Scientist: The target is the growth inhibitor PemK from Actinomycetes: MPEHRAYPGDYPTMPTVSYAPIDDAQPDPGEVAWAWIAYEDDPTRGKTRPSMIIGRDDAWLLGLPMTSKDHDRDEAQEARENRFWYDIGTGPWDPEGRSSEVRLNRIVRIHPDDVVHRSARIDRAIFDAVITAMRAYY

The starting design is a 94-residue minibinder: QYELFRRFYRELKKIGDDPEKLLEYVKKNVSEKNLRLIKSAIFFYFLEALGGDEDLLEKVERKTGLDFKKLSKAETAEELIEHLAEYAKKRLAQ

The two are predicted to dock like this:
């Protein structure tokens, strides 16, 4: 948990989205970043998770949380908990070849100083499909 | 690029938990052009040594002196090597 920085909250609306993976020092939209993510039900707690970066809000990165542990999860139970996921398959963001899902209806704020790993770019077609799917919730 | 990243990752996995061999591997293989790929392979090498459980990252940092944020922010091969050398020194002193 970042001890010096309170979490300002999830991003509440559809942001300006871009796909701009640039070979520079910071995570860019279109890439995966591992960083501390507040728990949805207790934002004073959290854990380091991968997120698909989709944009920025001033100094903050905006991302959609990712997971590889959830391929057999009961969709009905997730929907009861107001969690909706999009399966993006496998790719360079997971060298063990685990299939990943992206959370569609939660946009997290990530401070660049909290990034512990900048991972691979997501293919443009997969990125665009996720953005299209998430619009149903915003 | 993806094939190069996967080669780095597989070769690091073969090294196992050996800080001196990790440092030696990185010294021999890192370049300006591959810095981002080899950093990613190093991250997953440590993550998978923890069983892929990110909740243990803080414990590893406390016990070994490894700092994932410093590794992530390394912008040159020299910075990366310096951080890994510090890590190796702390591990060998334990």
């Amino acid at each position: 948990m970042p001890e010096h920085r309170a979490y300002p909250g999830d991003y509440p609306t559809m942001p300006t989205v871009s796909y701009a993976p640039i070979d520079d020092a910071q995570p860019d939209p279109g890439e995966v970043a591992w960083a501390w993510i507040a728990y949805e039900d207790d934002p004073t707690r959290g854990k380091t998770r991968p997120s698909m970066i989709i944009g920025r809000d001033d100094a903050w990165l905006l991302g959609l949380p990712m997971t590889s542990k959830d391929h057999d999860r009961d969709e009905a139970q997730e929907a009861r908990e107001n969690r909706f996921w999009y399966d993006i398959g496998t790719g360079p963001w997971d060298p063990e070849g685990r299939s990943s899902e992206v959370r569609l209806n939660r946009i997290v704020r990530i401070h660049p100083d909290d990034v512990v790993h900048r991972s691979a770019r997501i293919d443009r077609a997969i990125f665009d499909a996720v953005i299209t799917a998430m619009r149903a919730y915003y | 690029q993806y094939e190069l990243f996967r080669r780095f990752y597989r070769e690091l996995k073969k090294i196992g938990d050996d800080p001196e061999k990790l440092l030696e591997y990185v010294k021999k293989n890192v370049s300006e052009k591959n810095l981002r790929l080899i950093k990613s392979a190093i991250f997953f090498y440590f993550l998978e040594a923890l069983g892929g459980d990110e909740d243990l990252l803080e414990k590893v940092e406390r016990k070994t002196g490894l700092d994932f944020k410093k590794l992530s922010k390394a912008e040159t091969a020299e910075e990366l090597i310096e951080h890994l050398a510090e890590y190796a020194k702390k591990r060998l002193a334990q």

How does it sit on PemK?

Colleague: All the structures and binding effects discussed here are computed, and none is measured. The binder's first helix lays Y2, F5, Y9 and K13 along the target loop from G91 to E96. From helix 3, F43 and L47 rest on target W34, while S40, F43 and F44 meet target H117. Binder R36 and E48 form salt bridges with target E31 and R98, respectively, and helix 5 lies against the target from D113 to V116.

Scientist: What does the mutant L56T+S72D do?

Colleague: Loop residue L56 has no lasting target contact, and S72 in helix 5 rests on target V116. Predicted affinity increases, so both replacements are carried forward. D72 lies along target V116 to R118, hydrogen bonding with H117 and the R118 backbone, while T56 grazes target K47. The new bonds may help, though the gain cannot be assigned to either replacement alone.

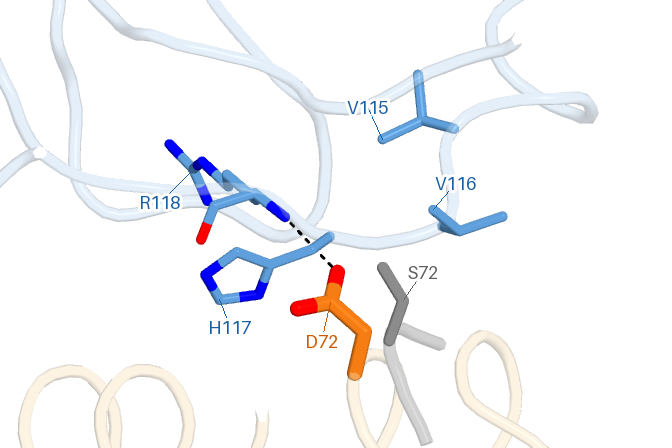
S72D is shown beside target V116, H117 and R118, with the old side chain gray, the new one orange and target residues blue. Only one of the repeated predictions is pictured each time, with dashes for its possible hydrogen bonds; a bond that most other predictions lack is treated as absent in the text.

Scientist: And adding Y2D+K69S to that?

Colleague: Y2 covers target G91 and P92. K69, in helix 5, touches target D114 and V116 and hydrogen bonds to the D113 backbone. The pair is predicted to weaken binding. D2 only brushes target P92, and S69 hardly reaches target V115 and V116, so the shorter side chains probably leave these patches uncovered.

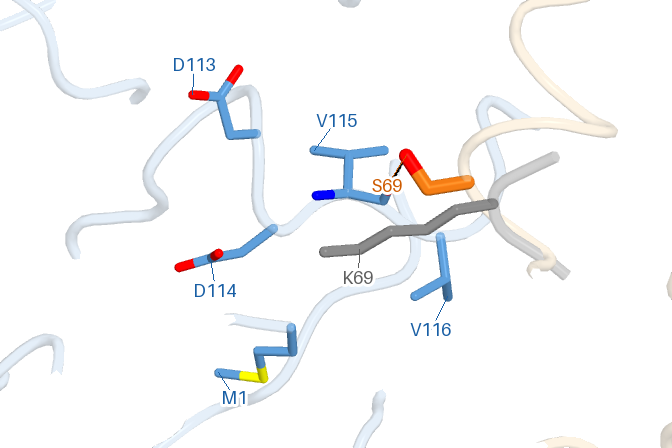
K69S appears with target D113, D114, V115 and V116.

Scientist: What about F5W+L47M?

Colleague: F5 sits on target P92 and P95, and L47 on target W34. Predicted affinity decreases. W5 adds contact with target D94, but M47 only skims target W34, and binder D72 loses its hydrogen bond to target H117. Those losses may outweigh whatever the larger ring offers.

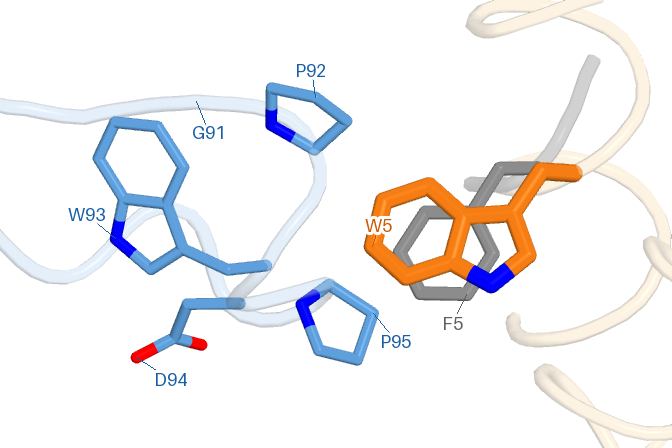
F5W is drawn against the target stretch from G91 to P95.

Scientist: How does E48P+E61I fare?

Colleague: E48 pairs with target R98, while E61 in helix 4 makes no sustained target contact. Here predicted affinity decreases. Neither new residue engages the target, and binder R36 loses its salt bridge to target E31. Proline lacks the backbone NH that a helix uses for hydrogen bonding, so it may distort helix 3.

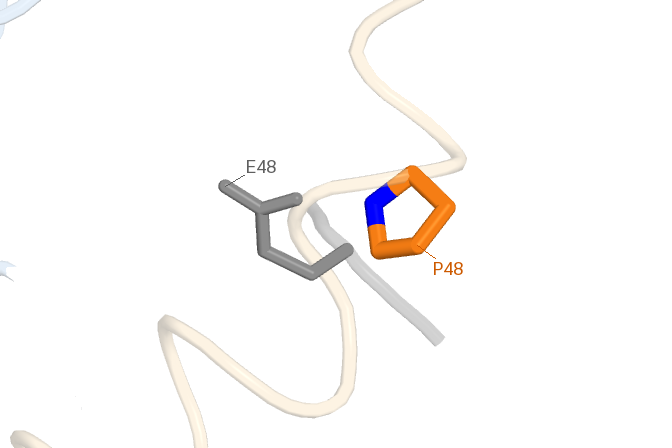
E48P is shown with the old binder laid onto the new pose and no target residue near enough to draw.

Scientist: Suppose the replacements are R36Y+E48R?

Colleague: R36 pairs with target E31, leans on R118 and hydrogen bonds to the S119 backbone, and E48 pairs with target R98. This mutant is predicted to weaken binding. Y36 bonds to the backbone of target S119 and A120, but R48 merely grazes the target. Both original salt bridges vanish, as does the one from binder K13 to target E96, so poorer charge pairing is a plausible cause.

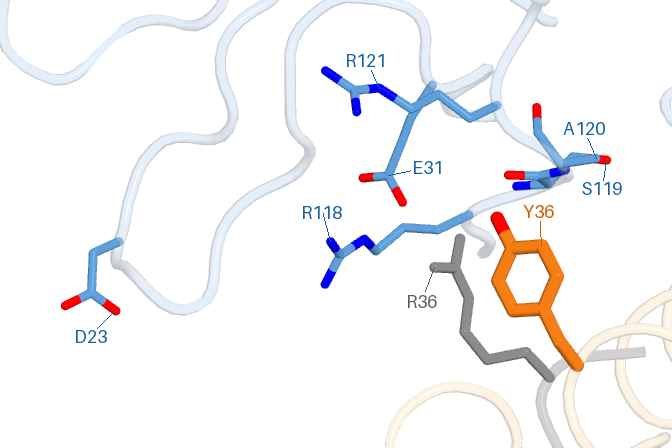
R36Y appears among target E31, R118, S119 and A120.

Scientist: What happens with Y2I+F43T?

Colleague: Y2 lies over target G91 and P92, and F43 spans target W34 and H117. Predicted affinity decreases sharply, and the binder shifts. Of those target partners, I2 keeps only P92 and T43 only H117. Small branched side chains probably cannot cover the surface that the rings do.

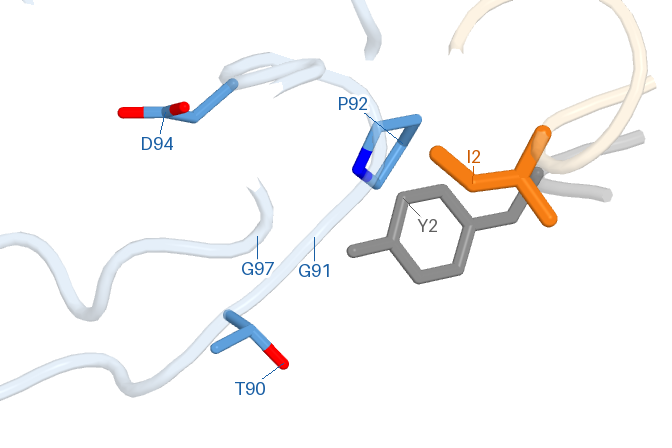
Y2I is shown near target T90, G91 and P92.

Scientist: And F43D+F44D?

Colleague: In the best design so far, both rings touch target W34, with F43 also on target H117 and F44 on target P95. The change is predicted to weaken binding greatly. The binder adopts another pose, with D43 pairing with target R45 and D44 touching target M1. Burying carboxylates against tryptophan and proline is costly, which likely disfavors the original placement.

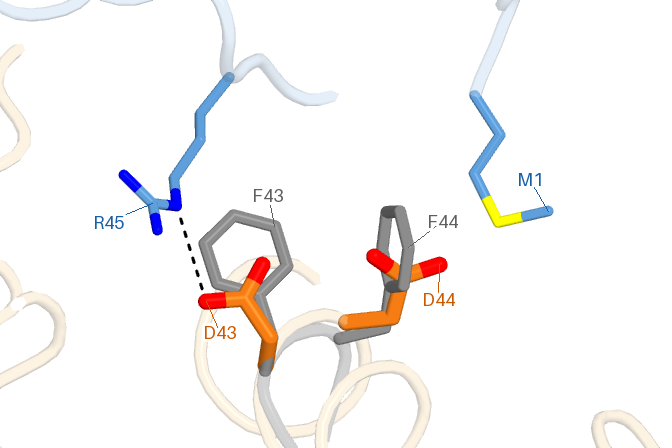
F43D+F44D appears with target M1 and R45, the old binder laid onto the new pose.

Scientist: What does S40D+K73R give?

Colleague: S40 hydrogen bonds to target H117, and K73 in helix 5 has no stable partner at this stage. Predicted affinity increases substantially, making this mutant, which retains L56T+S72D, the best design so far. D40 touches and hydrogen bonds to both target H117 and S119, while R73 bonds to the target V115 backbone. A carboxylate can accept bonds from neighboring donors, and arginine can donate at long reach, so either or both may secure this target strand.

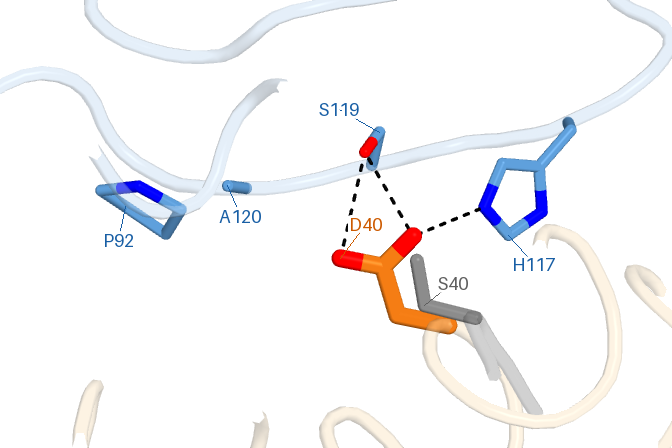
S40D is drawn with target H117, S119 and A120.

Scientist: From there, what about F5R+L57E?

Colleague: F5 rests on target P92 and P95, and L57 in helix 4 on target T48 and V116. There is a large decrease in predicted affinity. R5 hydrogen bonds to the target P92 backbone and E57 to target T48, but binder R36 loses target E31. The new bonds may not repay the cost of placing charges against nonpolar surface.

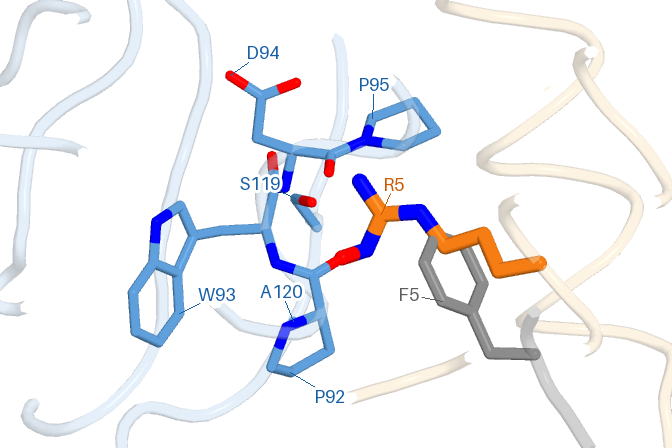
F5R is shown beside target P92, W93, D94 and P95.

Scientist: How about E48F+L84M?

Colleague: E48 has its salt bridge to target R98, and L84 in helix 6 has no regular target contact. Predicted affinity is essentially unchanged, so neither replacement is kept. F48 lies on target D94, P95 and E96, binder E54 gains target W34 and R49, and M84 stays unengaged. The added contacts may simply offset the lost bridge.

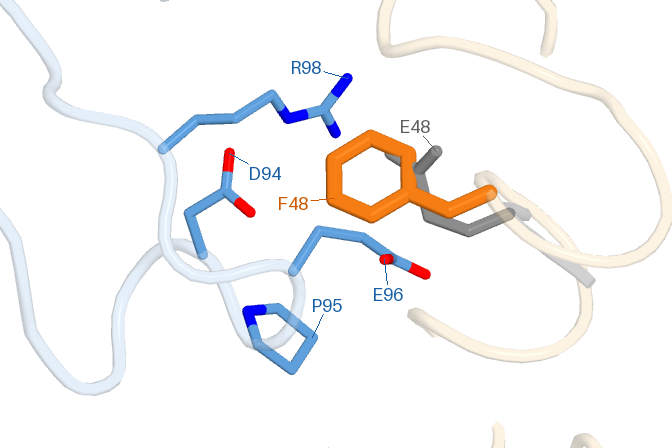
E48F appears with target D94, P95, E96 and R98.

Scientist: What comes of F68Y+E75K?

Colleague: F68 in helix 5 sits against target V116, and loop residue E75 brushes target A25. Together the replacements are predicted to weaken binding markedly. Y68 scarcely meets target V116, and K75 has no persistent partner. The hydroxyl may suit this nonpolar spot poorly, but such small contact changes do not explain so large a loss.

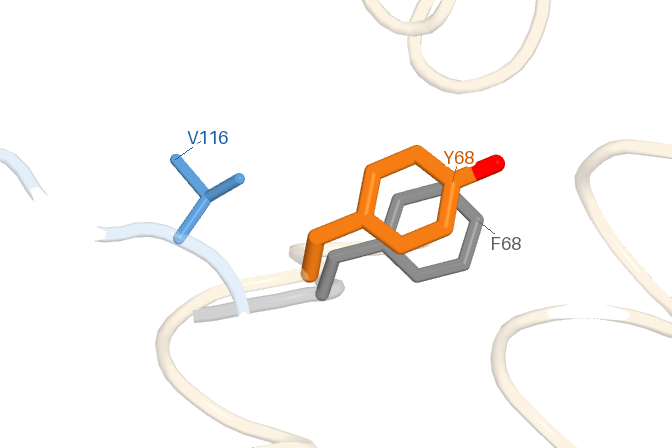
F68Y is drawn next to target V116.

Scientist: And R36A+F43L?

Colleague: R36 engages target E31, R118 and S119, while F43 lies across target W34 and H117. Predicted affinity decreases steeply. The binder sits differently, with A36 off the target and L43 against target R45. Removing the salt bridge and the ring together probably leaves helix 3 poorly anchored.

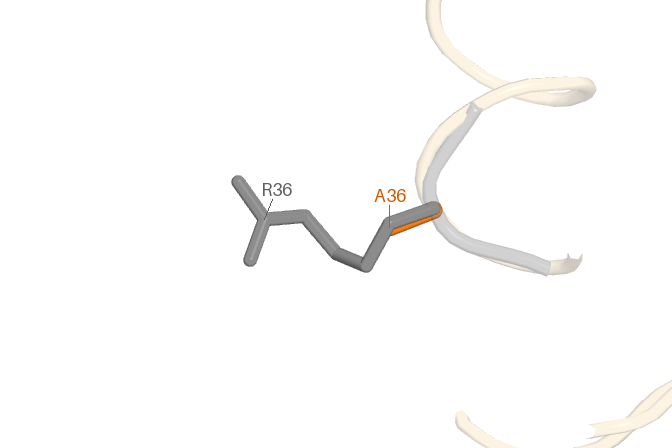
R36A is shown with the old binder overlaid on the new pose and no target residue within drawing distance.

Scientist: What is predicted for Y2W+F43W?

Colleague: Y2 contacts target G91 and P92, and F43 target W34 and H117. The mutant is predicted to weaken binding severely. No reliable placement emerges, so there are no contacts to explain it. The bulkier rings might not fit, but that is conjecture.

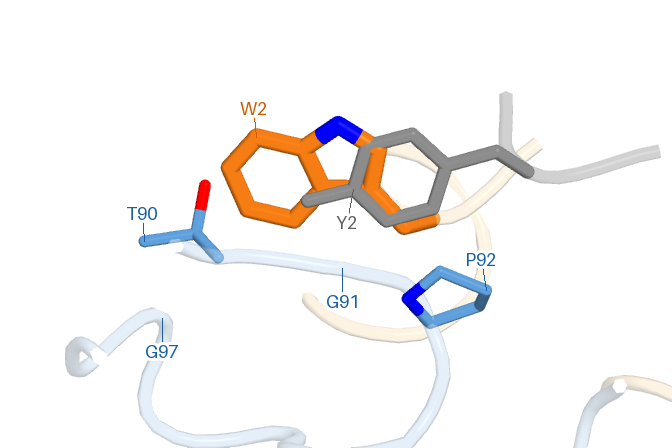
Y2W appears near target T90, G91, P92 and G97.

Scientist: What if E48F+D72S is made?

Colleague: E48 pairs with target R98, and D72 runs along target V116 to R118, bonding to H117 and the R118 backbone. Predicted affinity stays about level, and the best design so far stands. F48 again covers target D94 to E96, and S72 still hydrogen bonds to target H117. Since E48F+L84M is also neutral, aspartate at binder position 72 seems dispensable in this background.

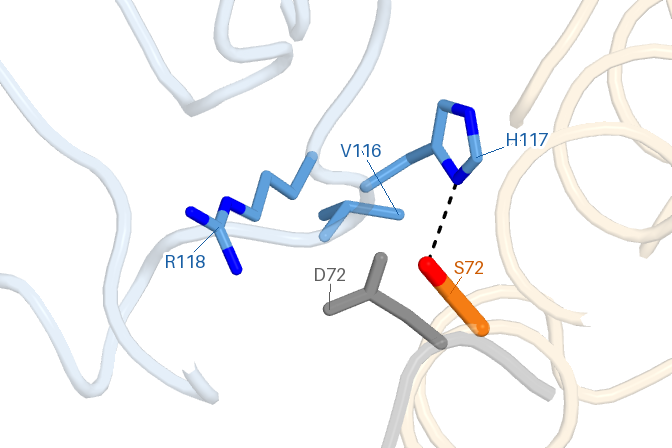
D72S is shown with target V116, H117 and R118.

Scientist: How does D40V+K69R compare?

Colleague: D40 hydrogen bonds to target H117 and S119, and K69 to the target D113 backbone. Predicted affinity decreases. R69 keeps its bond and adds contact with target D114 and V116. V40 touches the same partners as before without bonding to them, and binder D72 loses its bond to target H117. That suggests position 40 needs a polar group, although the replacement is not isolated.

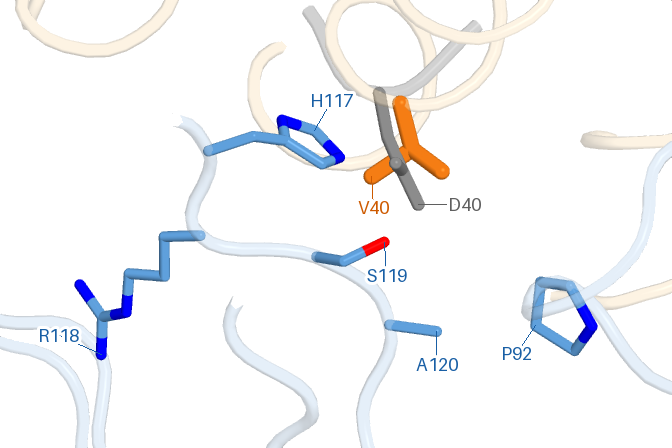
D40V is drawn beside target H117, R118, S119 and A120.

Scientist: And Y9W+F44N?

Colleague: Y9 rests on target P95 and E96, hydrogen bonding to the latter, and F44 meets target W34 and P95. These replacements are predicted to weaken binding considerably. W9 keeps the packing but loses the bond, and N44 retains only target P95. The missing hydroxyl and the reduced cover on target W34 could both contribute.

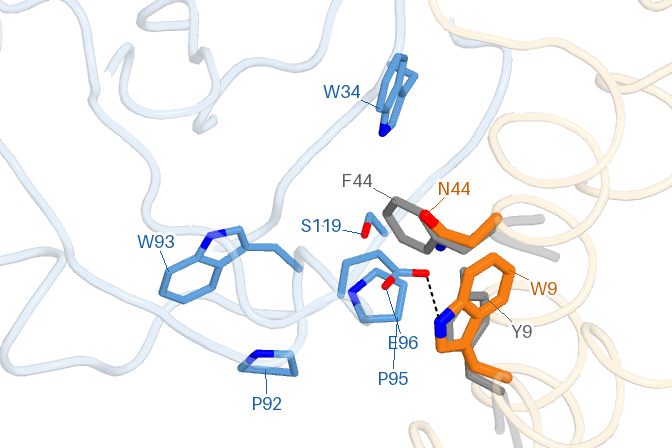
Y9W+F44N appears with target W34, P95 and E96.

Scientist: Which design is best overall?

Colleague: It is the one carrying S40D+L56T+S72D+K73R: QYELFRRFYRELKKIGDDPEKLLEYVKKNVSEKNLRLIKDAIFFYFLEALGGDEDTLEKVERKTGLDFKKLDRAETAEELIEHLAEYAKKRLAQ

Its predicted affinity is far above that of the start, and its interface is modelled with confidence.

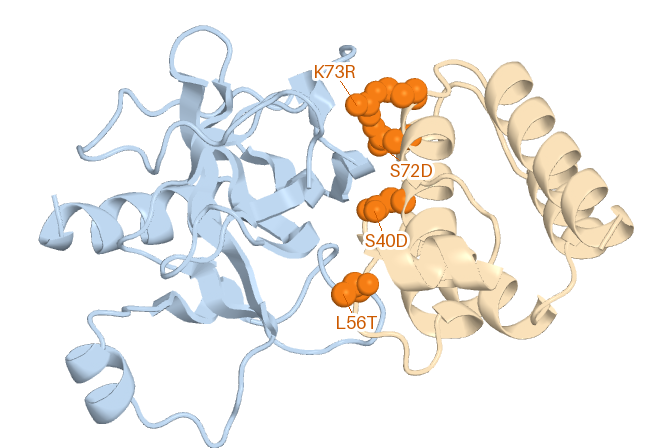
The whole final complex is shown with the target pale blue, the binder pale orange and side chains that differ from the start as orange spheres.

Scientist: So what does PemK want from a binder?

Colleague: The predictions favor a nonpolar center with hydrogen bonds beside it, though paired replacements leave individual contributions uncertain. On the binder, that means phenylalanines at 43 and 44 and leucine at 47 around target W34, with Y2, F5 and Y9 on the target's G91 to E96 loop, and L57 and F68 on target V116. Along the target strand from V115 to S119, they favor binder D40 together with R73, supported by R36 pairing with target E31 and a long donor at 69 reaching target D113.

Binder position 72 appears to accept aspartate or serine, and 48 glutamate or phenylalanine. The predictions argue against putting charges on the nonpolar patches, shrinking or enlarging the interface rings, placing proline in helix 3, or giving up the polar contacts of binder R36 and D40.